# A nanobody interface with a helix-turn-helix protein

The target was a DNA-binding helix-turn-helix protein from Amygdalobacter nucleatus.

Target sequence: MDILQFVDRLNELFRRTQPETELEVERQQAKLPQDKLAKLANISVKTIQQYEQCQKDINQAPVYTLYKLAKVLHCSLEDLIEKVPVVQPGGGK

Starting nanobody, numbered sequentially along the chain: QVQLQESGGGLVQAGDSLRLSCAASGRINFRFGFGWFRQAPGKEREFVAGISWDGSITHYADFVKGRFTISRDNVKNTVYLQMNSLKPEDTAVYYCAAIRLYFRRGRNWFDTYWGQGTQVTVSS

Structure prediction before any mutation:
């Protein structure tokens, strides 16, 4: 029970600013605006916006695109992929 | 991958203080919170204290309020538990945990990563 209470407080802390994608998490951790990340990784700002807004599936990105992003963000490719189904599931509406 | 290593446990007398350390390695970001848990023989693991990534939120189990302080060193990726006024009842293996939050389309869940534990023994 206490771990769930702690998790609830953590979720409350982040509810206003929670990025939905791992790319946005890593970009914000690196303190880079989208346009700076785009310039450093030689990727269009539009593409970065589309990944962060789930308009493009980053799990379908070319490996080289992930490599460039990971290099700039000082993380691994695994850190950028979405590990939970982007789902239409029966559980929620 | 996150890995955690606790240190600082040992044998002390009631009334003593002890500081536990938890070194985190791997990719840590602001979706993580950290906690200390403990498990005495024959008992379930129980929450002791927790701290958010930026230190702005701390949470303590009722039994340790006032005696223990959780803190974090942002530079070293290290979480501390300062334990004062120790009692024999505090004898347990203490575990560090990293808690990674996930949020997607109105749902949330979390994963927990555990350290190996460090023994704290408080004699009278």
């Amino acid at each position: 029970m206490d771990i769930l209470q702690f998790v609830d407080r953590l979720n409350e802390l982040f509810r206003r600013t929670q990025p939905e994608t791992e790319l946005e998490v890593e970009r914000q951790q690196a303190k880079l605006p989208q346009d700076k990340l785009a310039k450093l990784a030689n990727i269009s700002v539009k593409t970065i916006q589309q990944y962060e807004q789930c308009q493009k599936d980053i799990n379908q990105a070319p490996v080289y695109t992930l490599y460039k992003l990971a290099k700039v963000l000082h993380c691994s490719l695994e850190d950028l992929i979405e590990k939970v189904p982007v789902v239409q599931p029966g559980g929620g509406k | 991958q996150v890995q955690l290593q606790e240190s600082g446990g040992g044998l002390v007398q009631a009334g003593d203080s002890l500081r536990l350390s938890c070194a985190a390695s791997g990719r840590i970001n602001f979706r993580f919170g950290f906690g200390w848990f403990r498990q005495a023989p024959g008992k379930e693991r129980e929450f002791v204290a927790g701290i958010s990534w930026d230190g702005s939120i701390t949470h303590y189990a009722d039994f340790v309020k006032g005696r223990f302080t959780i803190s974090r060193d942002n530079v070293k990726n290290t979480v501390y538990l300062q334990m004062n006024s120790l009692k024999p009842e505090d004898t347990a293996v203490y575990y560090c945990a990293a808690i990674r939050l996930y949020f997607r389309r109105g749902r949330n869940w979390f994963d927990t990563y555990w350290g190996q534990g460090t023994q704290v023994t408080v004699s009278s």

All structures and effects on binding were computed predictions, not measurements.

## CDR2 and the target's first helix

The first mutant changed binder glycine 50 to phenylalanine and was a poorer predicted binder than the starting design, which remained the baseline. Gly50 had only grazed target Phe6, and the mutant could not be placed reliably on the target. There may have been too little room for a ring.

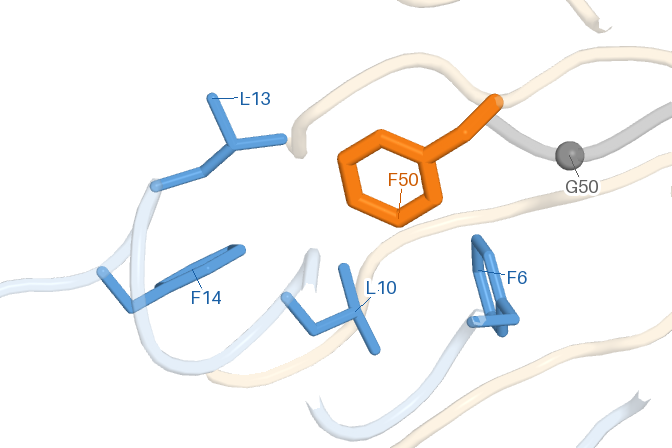
Glycine 50 to phenylalanine near target Phe6, Leu10, Leu13 and Phe14, with the old side chain gray, the new one orange and target residues blue. Dashes in these pictures mark polar contacts in a single prediction; some don't hold up in repeat predictions, and the text doesn't count them.

## Around target Val25 and Gln29

With arginine 31 to tyrosine, in CDR1, the modelled interaction got stronger. Arg31 had formed a salt bridge with target Glu22, hydrogen-bonded to the Pro19 backbone and touched Val25. Tyrosine lay against target Phe14, Pro19 and Val25 and hydrogen-bonded to Gln28, suggesting that covering this nonpolar patch was worth more than the charge pair. The mutant became the baseline.

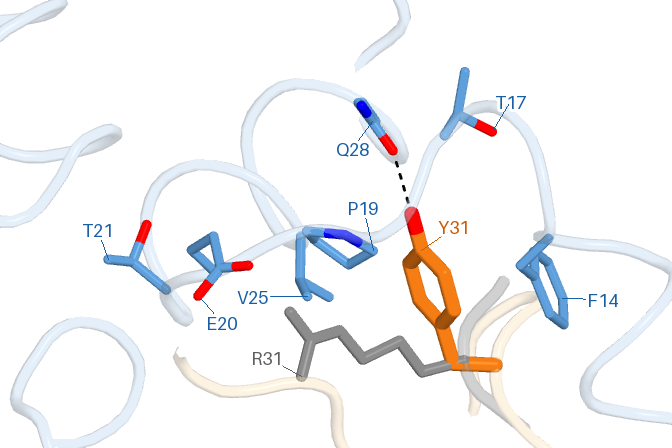
Arginine 31 to tyrosine, with target Phe14, Pro19, Val25 and Gln28.

Changing binder phenylalanine 30 to glutamine left predicted binding essentially unchanged, and the baseline stood. The ring had rested on target Phe14, Gln28 and Gln29, with a backbone hydrogen bond to Gln29, whereas glutamine merely brushed Phe14. The contacts did not explain why this loss cost so little.

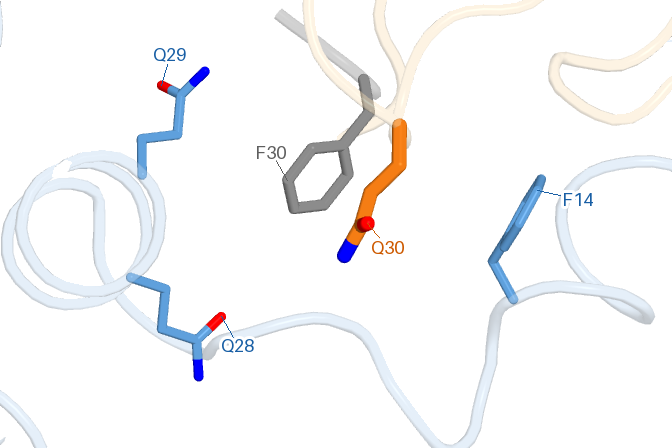
Phenylalanine 30 to glutamine, with target Phe14, Gln28 and Gln29.

The neighboring replacement, asparagine 29 to histidine, was favored by the calculation and carried forward. Asn29 had contacted target Gln29, while histidine leaned on Val25, whose nonpolar side chain may have suited a flat ring. CDR3 contacts also changed, so the benefit need not have been local.

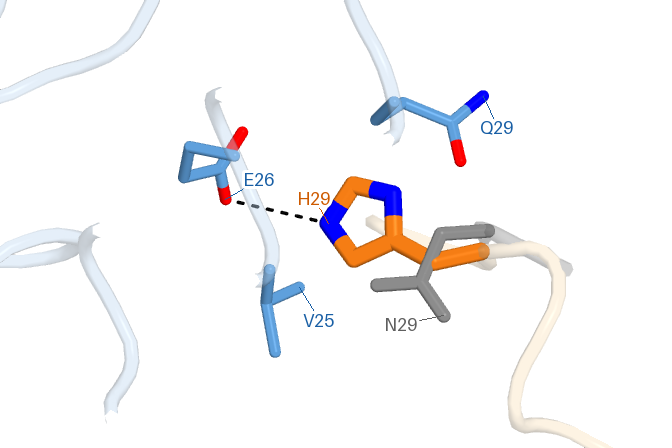
Asparagine 29 to histidine, with target Val25, Glu26 and Gln29.

Tryptophan 53 to tyrosine, in CDR2, greatly improved predicted binding and entered the baseline. Tryptophan had found no lasting partner, but tyrosine hydrogen-bonded to target Gln29, plausibly because its hydroxyl could reach a group that the indole could not. Binder Phe30 also gained contact with target Val25.

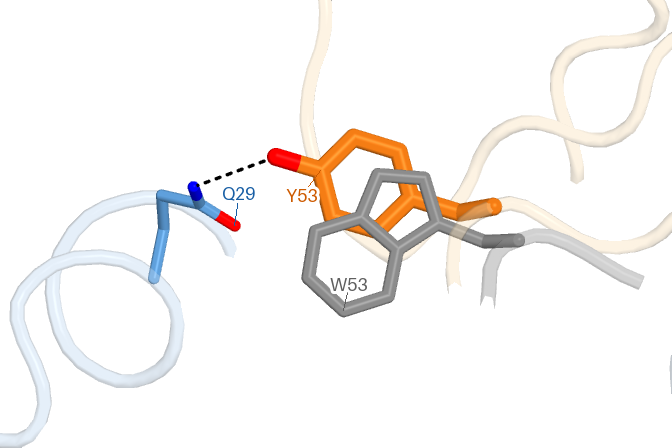
Tryptophan 53 to tyrosine, with target Gln29.

## The target's tail and nonpolar helix face

The mutant taking CDR3 tryptophan 109 to methionine was predicted to bind far more weakly and was dropped. Trp109 had covered Val87 and Pro89 in the target's tail, while methionine met Val84 instead. A flexible chain probably made a poor substitute for the broad ring. Binder Phe30 also lost contact with target Pro19, Val25 and Gln28.

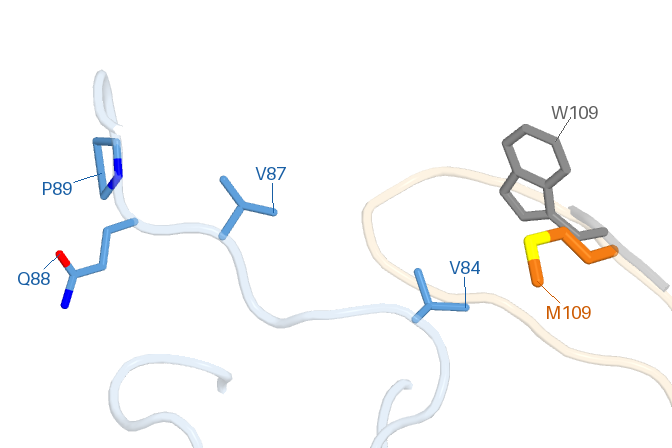
Tryptophan 109 to methionine, with target Val84, Val87 and Pro89.

Predicted binding was reduced by phenylalanine 34 to methionine, in CDR1, so phenylalanine stayed. Both residues only skimmed target Phe6, but binder Phe30 came away from target Pro19 and Val25. Phe34 may therefore have helped to shape its loop.

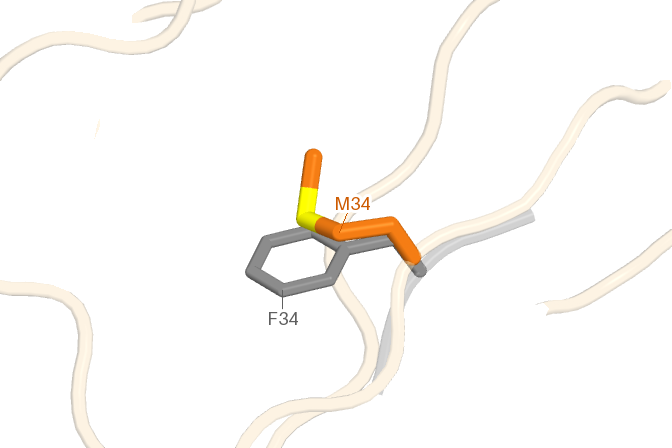
Phenylalanine 34 to methionine, with no target residue near enough to be drawn.

Changing CDR3 leucine 101 to alanine gave a much poorer predicted binder, which was set aside. Leucine had spanned target Leu10 and Phe14. Alanine reached only Leu10, and the nanobody settled into a different position, as though a methyl group were too small to anchor it on this hydrophobic surface.

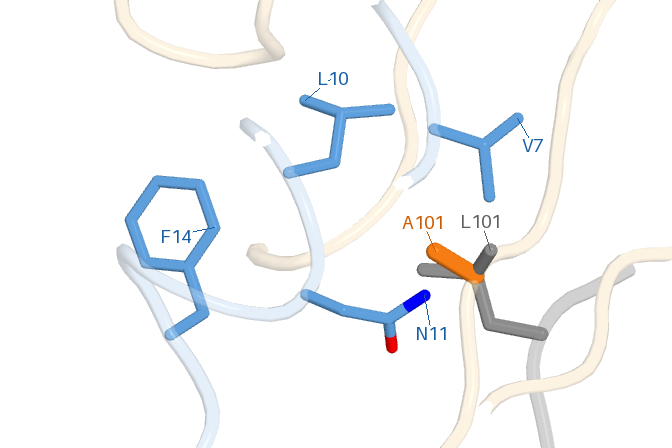
Leucine 101 to alanine, with target Leu10 and Phe14.

The calculation disfavored serine 52 to alanine, in CDR2, and serine was retained. Either side chain made only glancing contact with target Phe6, Leu10 and Leu13, so direct contacts offered no explanation. The hydroxyl may have supported the binder's own loop.

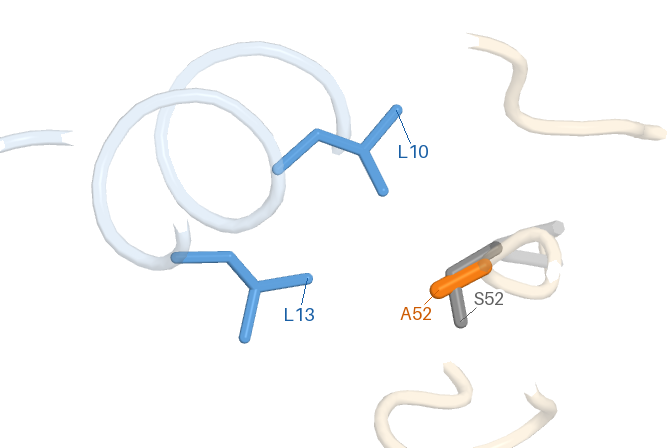
Serine 52 to alanine, with target Leu10 and Leu13.

With binder isoleucine 57 to tryptophan, the modelled interaction got weaker and the baseline held. Ile57 had sat against target Arg9 and Leu13, and tryptophan added Phe6 and Leu10. However, the backbone of binder Thr58 lost its hydrogen bond to target Arg9, and binder Phe47 left target Asp2. The extra bulk apparently disturbed the surrounding fit.

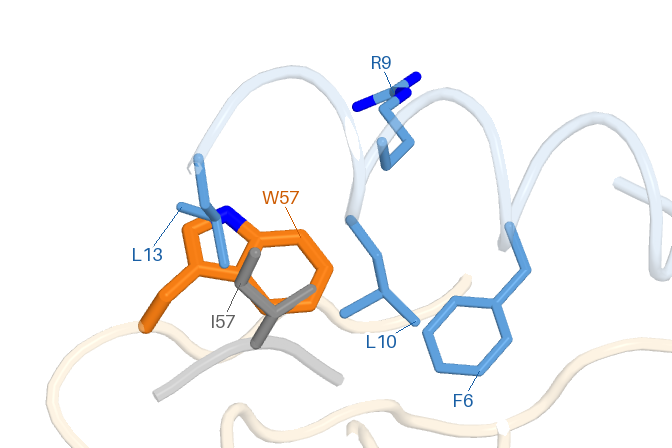
Isoleucine 57 to tryptophan, with target Phe6, Arg9, Leu10 and Leu13.

## The target's acidic patch and the binder's CDR2

Arginine 100 to asparagine, in CDR3, sharply reduced predicted binding and was not kept. Arg100 had formed a salt bridge with target Glu22, whereas asparagine made no consistent contact. The short, neutral amide presumably lacked both the reach and the charge for that carboxylate.

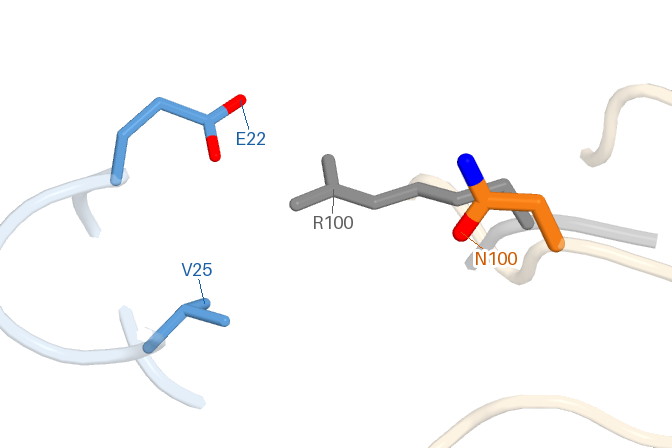
Arginine 100 to asparagine, with target Glu22 and Val25.

The change from binder isoleucine 51 to leucine was strongly disfavored by the calculation and was discarded. Both isomers scarcely met target Phe6, yet binder Phe30 lost contact with target Pro19, Val25 and Gln28. The altered branching may have acted indirectly, through packing within the nanobody.

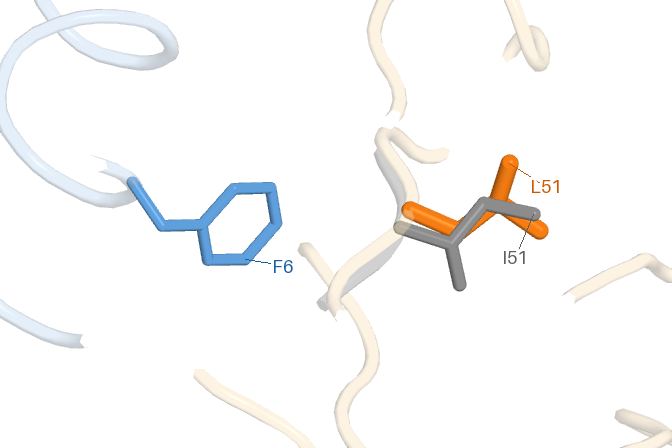
Isoleucine 51 to leucine, with target Phe6.

Binder serine 52 to tyrosine made the modelled interaction much weaker, and serine again stayed. The ring engaged target Leu10, Leu13 and Phe14, a surface serine had hardly reached, but binder Phe30 lost its backbone hydrogen bond to target Gln29 and its contacts with Pro19 and Val25. Together with the alanine mutant, this suggested a site suited to a small, polar residue.

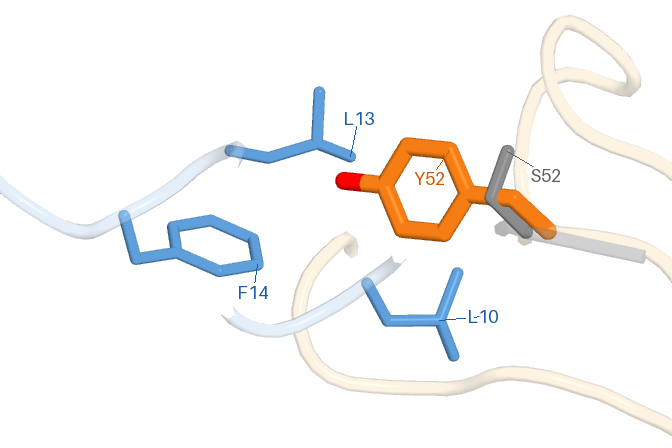
Serine 52 to tyrosine, with target Leu10, Leu13 and Phe14.

Changing CDR3 arginine 104 to serine produced a far poorer predicted binder, leaving the baseline in place. Arg104 had formed salt bridges with target Glu22 and Glu82, lain along Glu20 and Thr21, and hydrogen-bonded to the Glu20 backbone. Serine kept only faint contact with the glutamates, consistent with a need for a long, positively charged side chain.

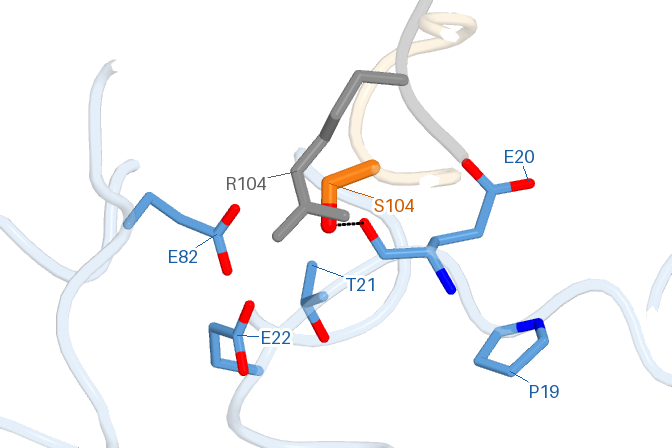
Arginine 104 to serine, with target Glu20, Thr21, Glu22 and Glu82.

The mutant with binder arginine 104 to asparagine was also predicted to bind far more weakly than the baseline, so arginine remained. Asparagine just brushed target Glu20 and Glu82, preserving neither the salt bridges nor the backbone hydrogen bond. Polarity alone seemed insufficient here.

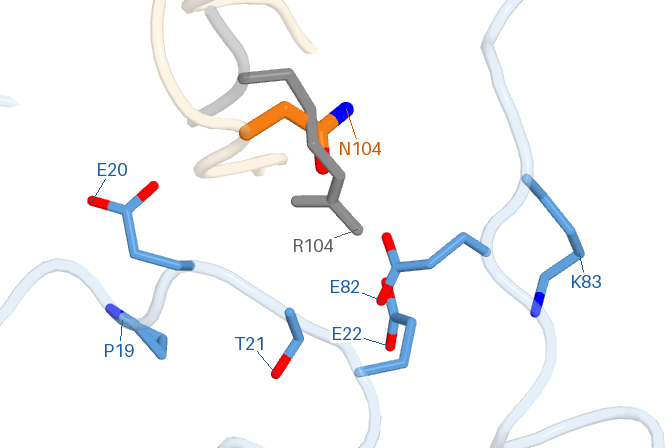
Arginine 104 to asparagine, with target Glu20, Thr21, Glu22 and Glu82.

## CDR1 near target Phe14

Binder tyrosine 31 to leucine improved predicted binding and gave a new baseline. Tyrosine had contacted target Phe14, Pro19 and Val25, though by now it lacked its hydrogen bond to Gln28. Leucine kept Phe14 and Val25, and binder Phe103 gained contact with target Phe14. The progression from arginine through tyrosine to leucine suggested that nonpolar fit mattered more here than polar bonds.

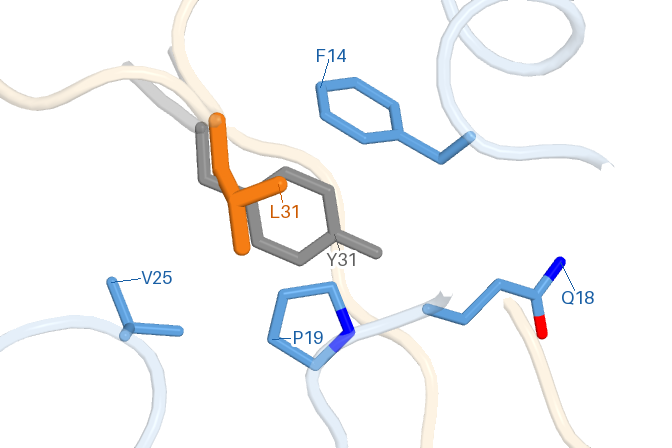
Tyrosine 31 to leucine, with target Phe14, Pro19 and Val25.

The calculation strongly disfavored glycine 33 to arginine, in CDR1, and glycine was kept. Gly33 had only grazed target Leu10, while arginine pressed against it and hydrogen-bonded to Asn11. Binder Phe30 and Leu31 both lost contact with target Phe14, however, so the long side chain may have wedged the loop away.

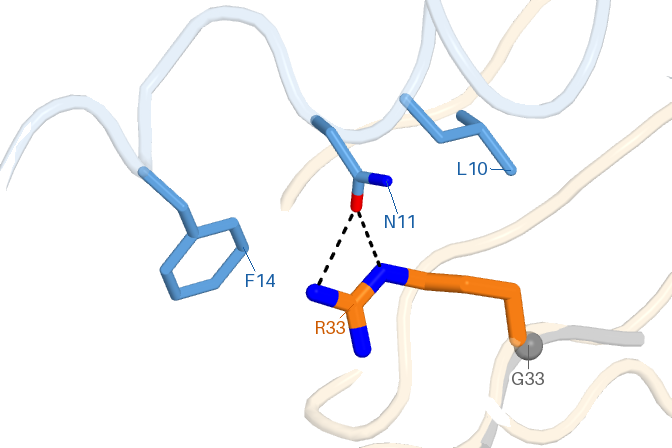
Glycine 33 to arginine, with target Leu10, Asn11 and Phe14.

## The interface as a whole

The best design combined asparagine 29 to histidine, arginine 31 to leucine and tryptophan 53 to tyrosine. It was predicted to bind far more tightly than the starting nanobody, and its interface was modelled with confidence.

Final sequence: QVQLQESGGGLVQAGDSLRLSCAASGRIHFLFGFGWFRQAPGKEREFVAGISYDGSITHYADFVKGRFTISRDNVKNTVYLQMNSLKPEDTAVYYCAAIRLYFRRGRNWFDTYWGQGTQVTVSS

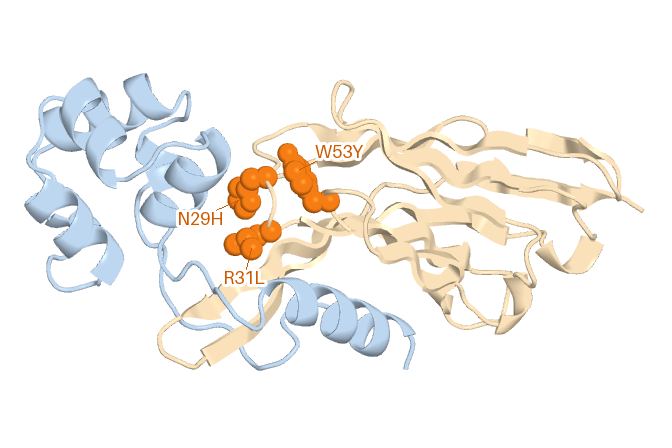
The final complex, with the target pale blue, the binder pale orange and side chains that differ from the start as orange spheres.

The predictions favored a binder that met the target's acidic patch with long, positive side chains: Arg100 against target Glu22, and Arg104 against target Glu22 and Glu82. On nonpolar surfaces they favored substantial hydrophobic residues, with binder Leu101 on target Leu10 and Phe14, and binder Leu31 on target Phe14 and Val25. Around target Val25 and Gln29, they preferred histidine at binder position 29 and a hydrogen-bonding tyrosine at 53. Binder Trp109 was preferred to methionine, although its tail contacts did not persist in the final model, while position 30 tolerated glutamine.

The calculations argued against trimming binder residues 100, 101 or 104, and against adding bulk at Gly33, Gly50, Ser52 or Ile57, even where this created new contacts. They also favored leaving binder Phe34, Ile51 and Ser52 alone, since conservative replacements there reduced predicted binding despite minimal contact with the target.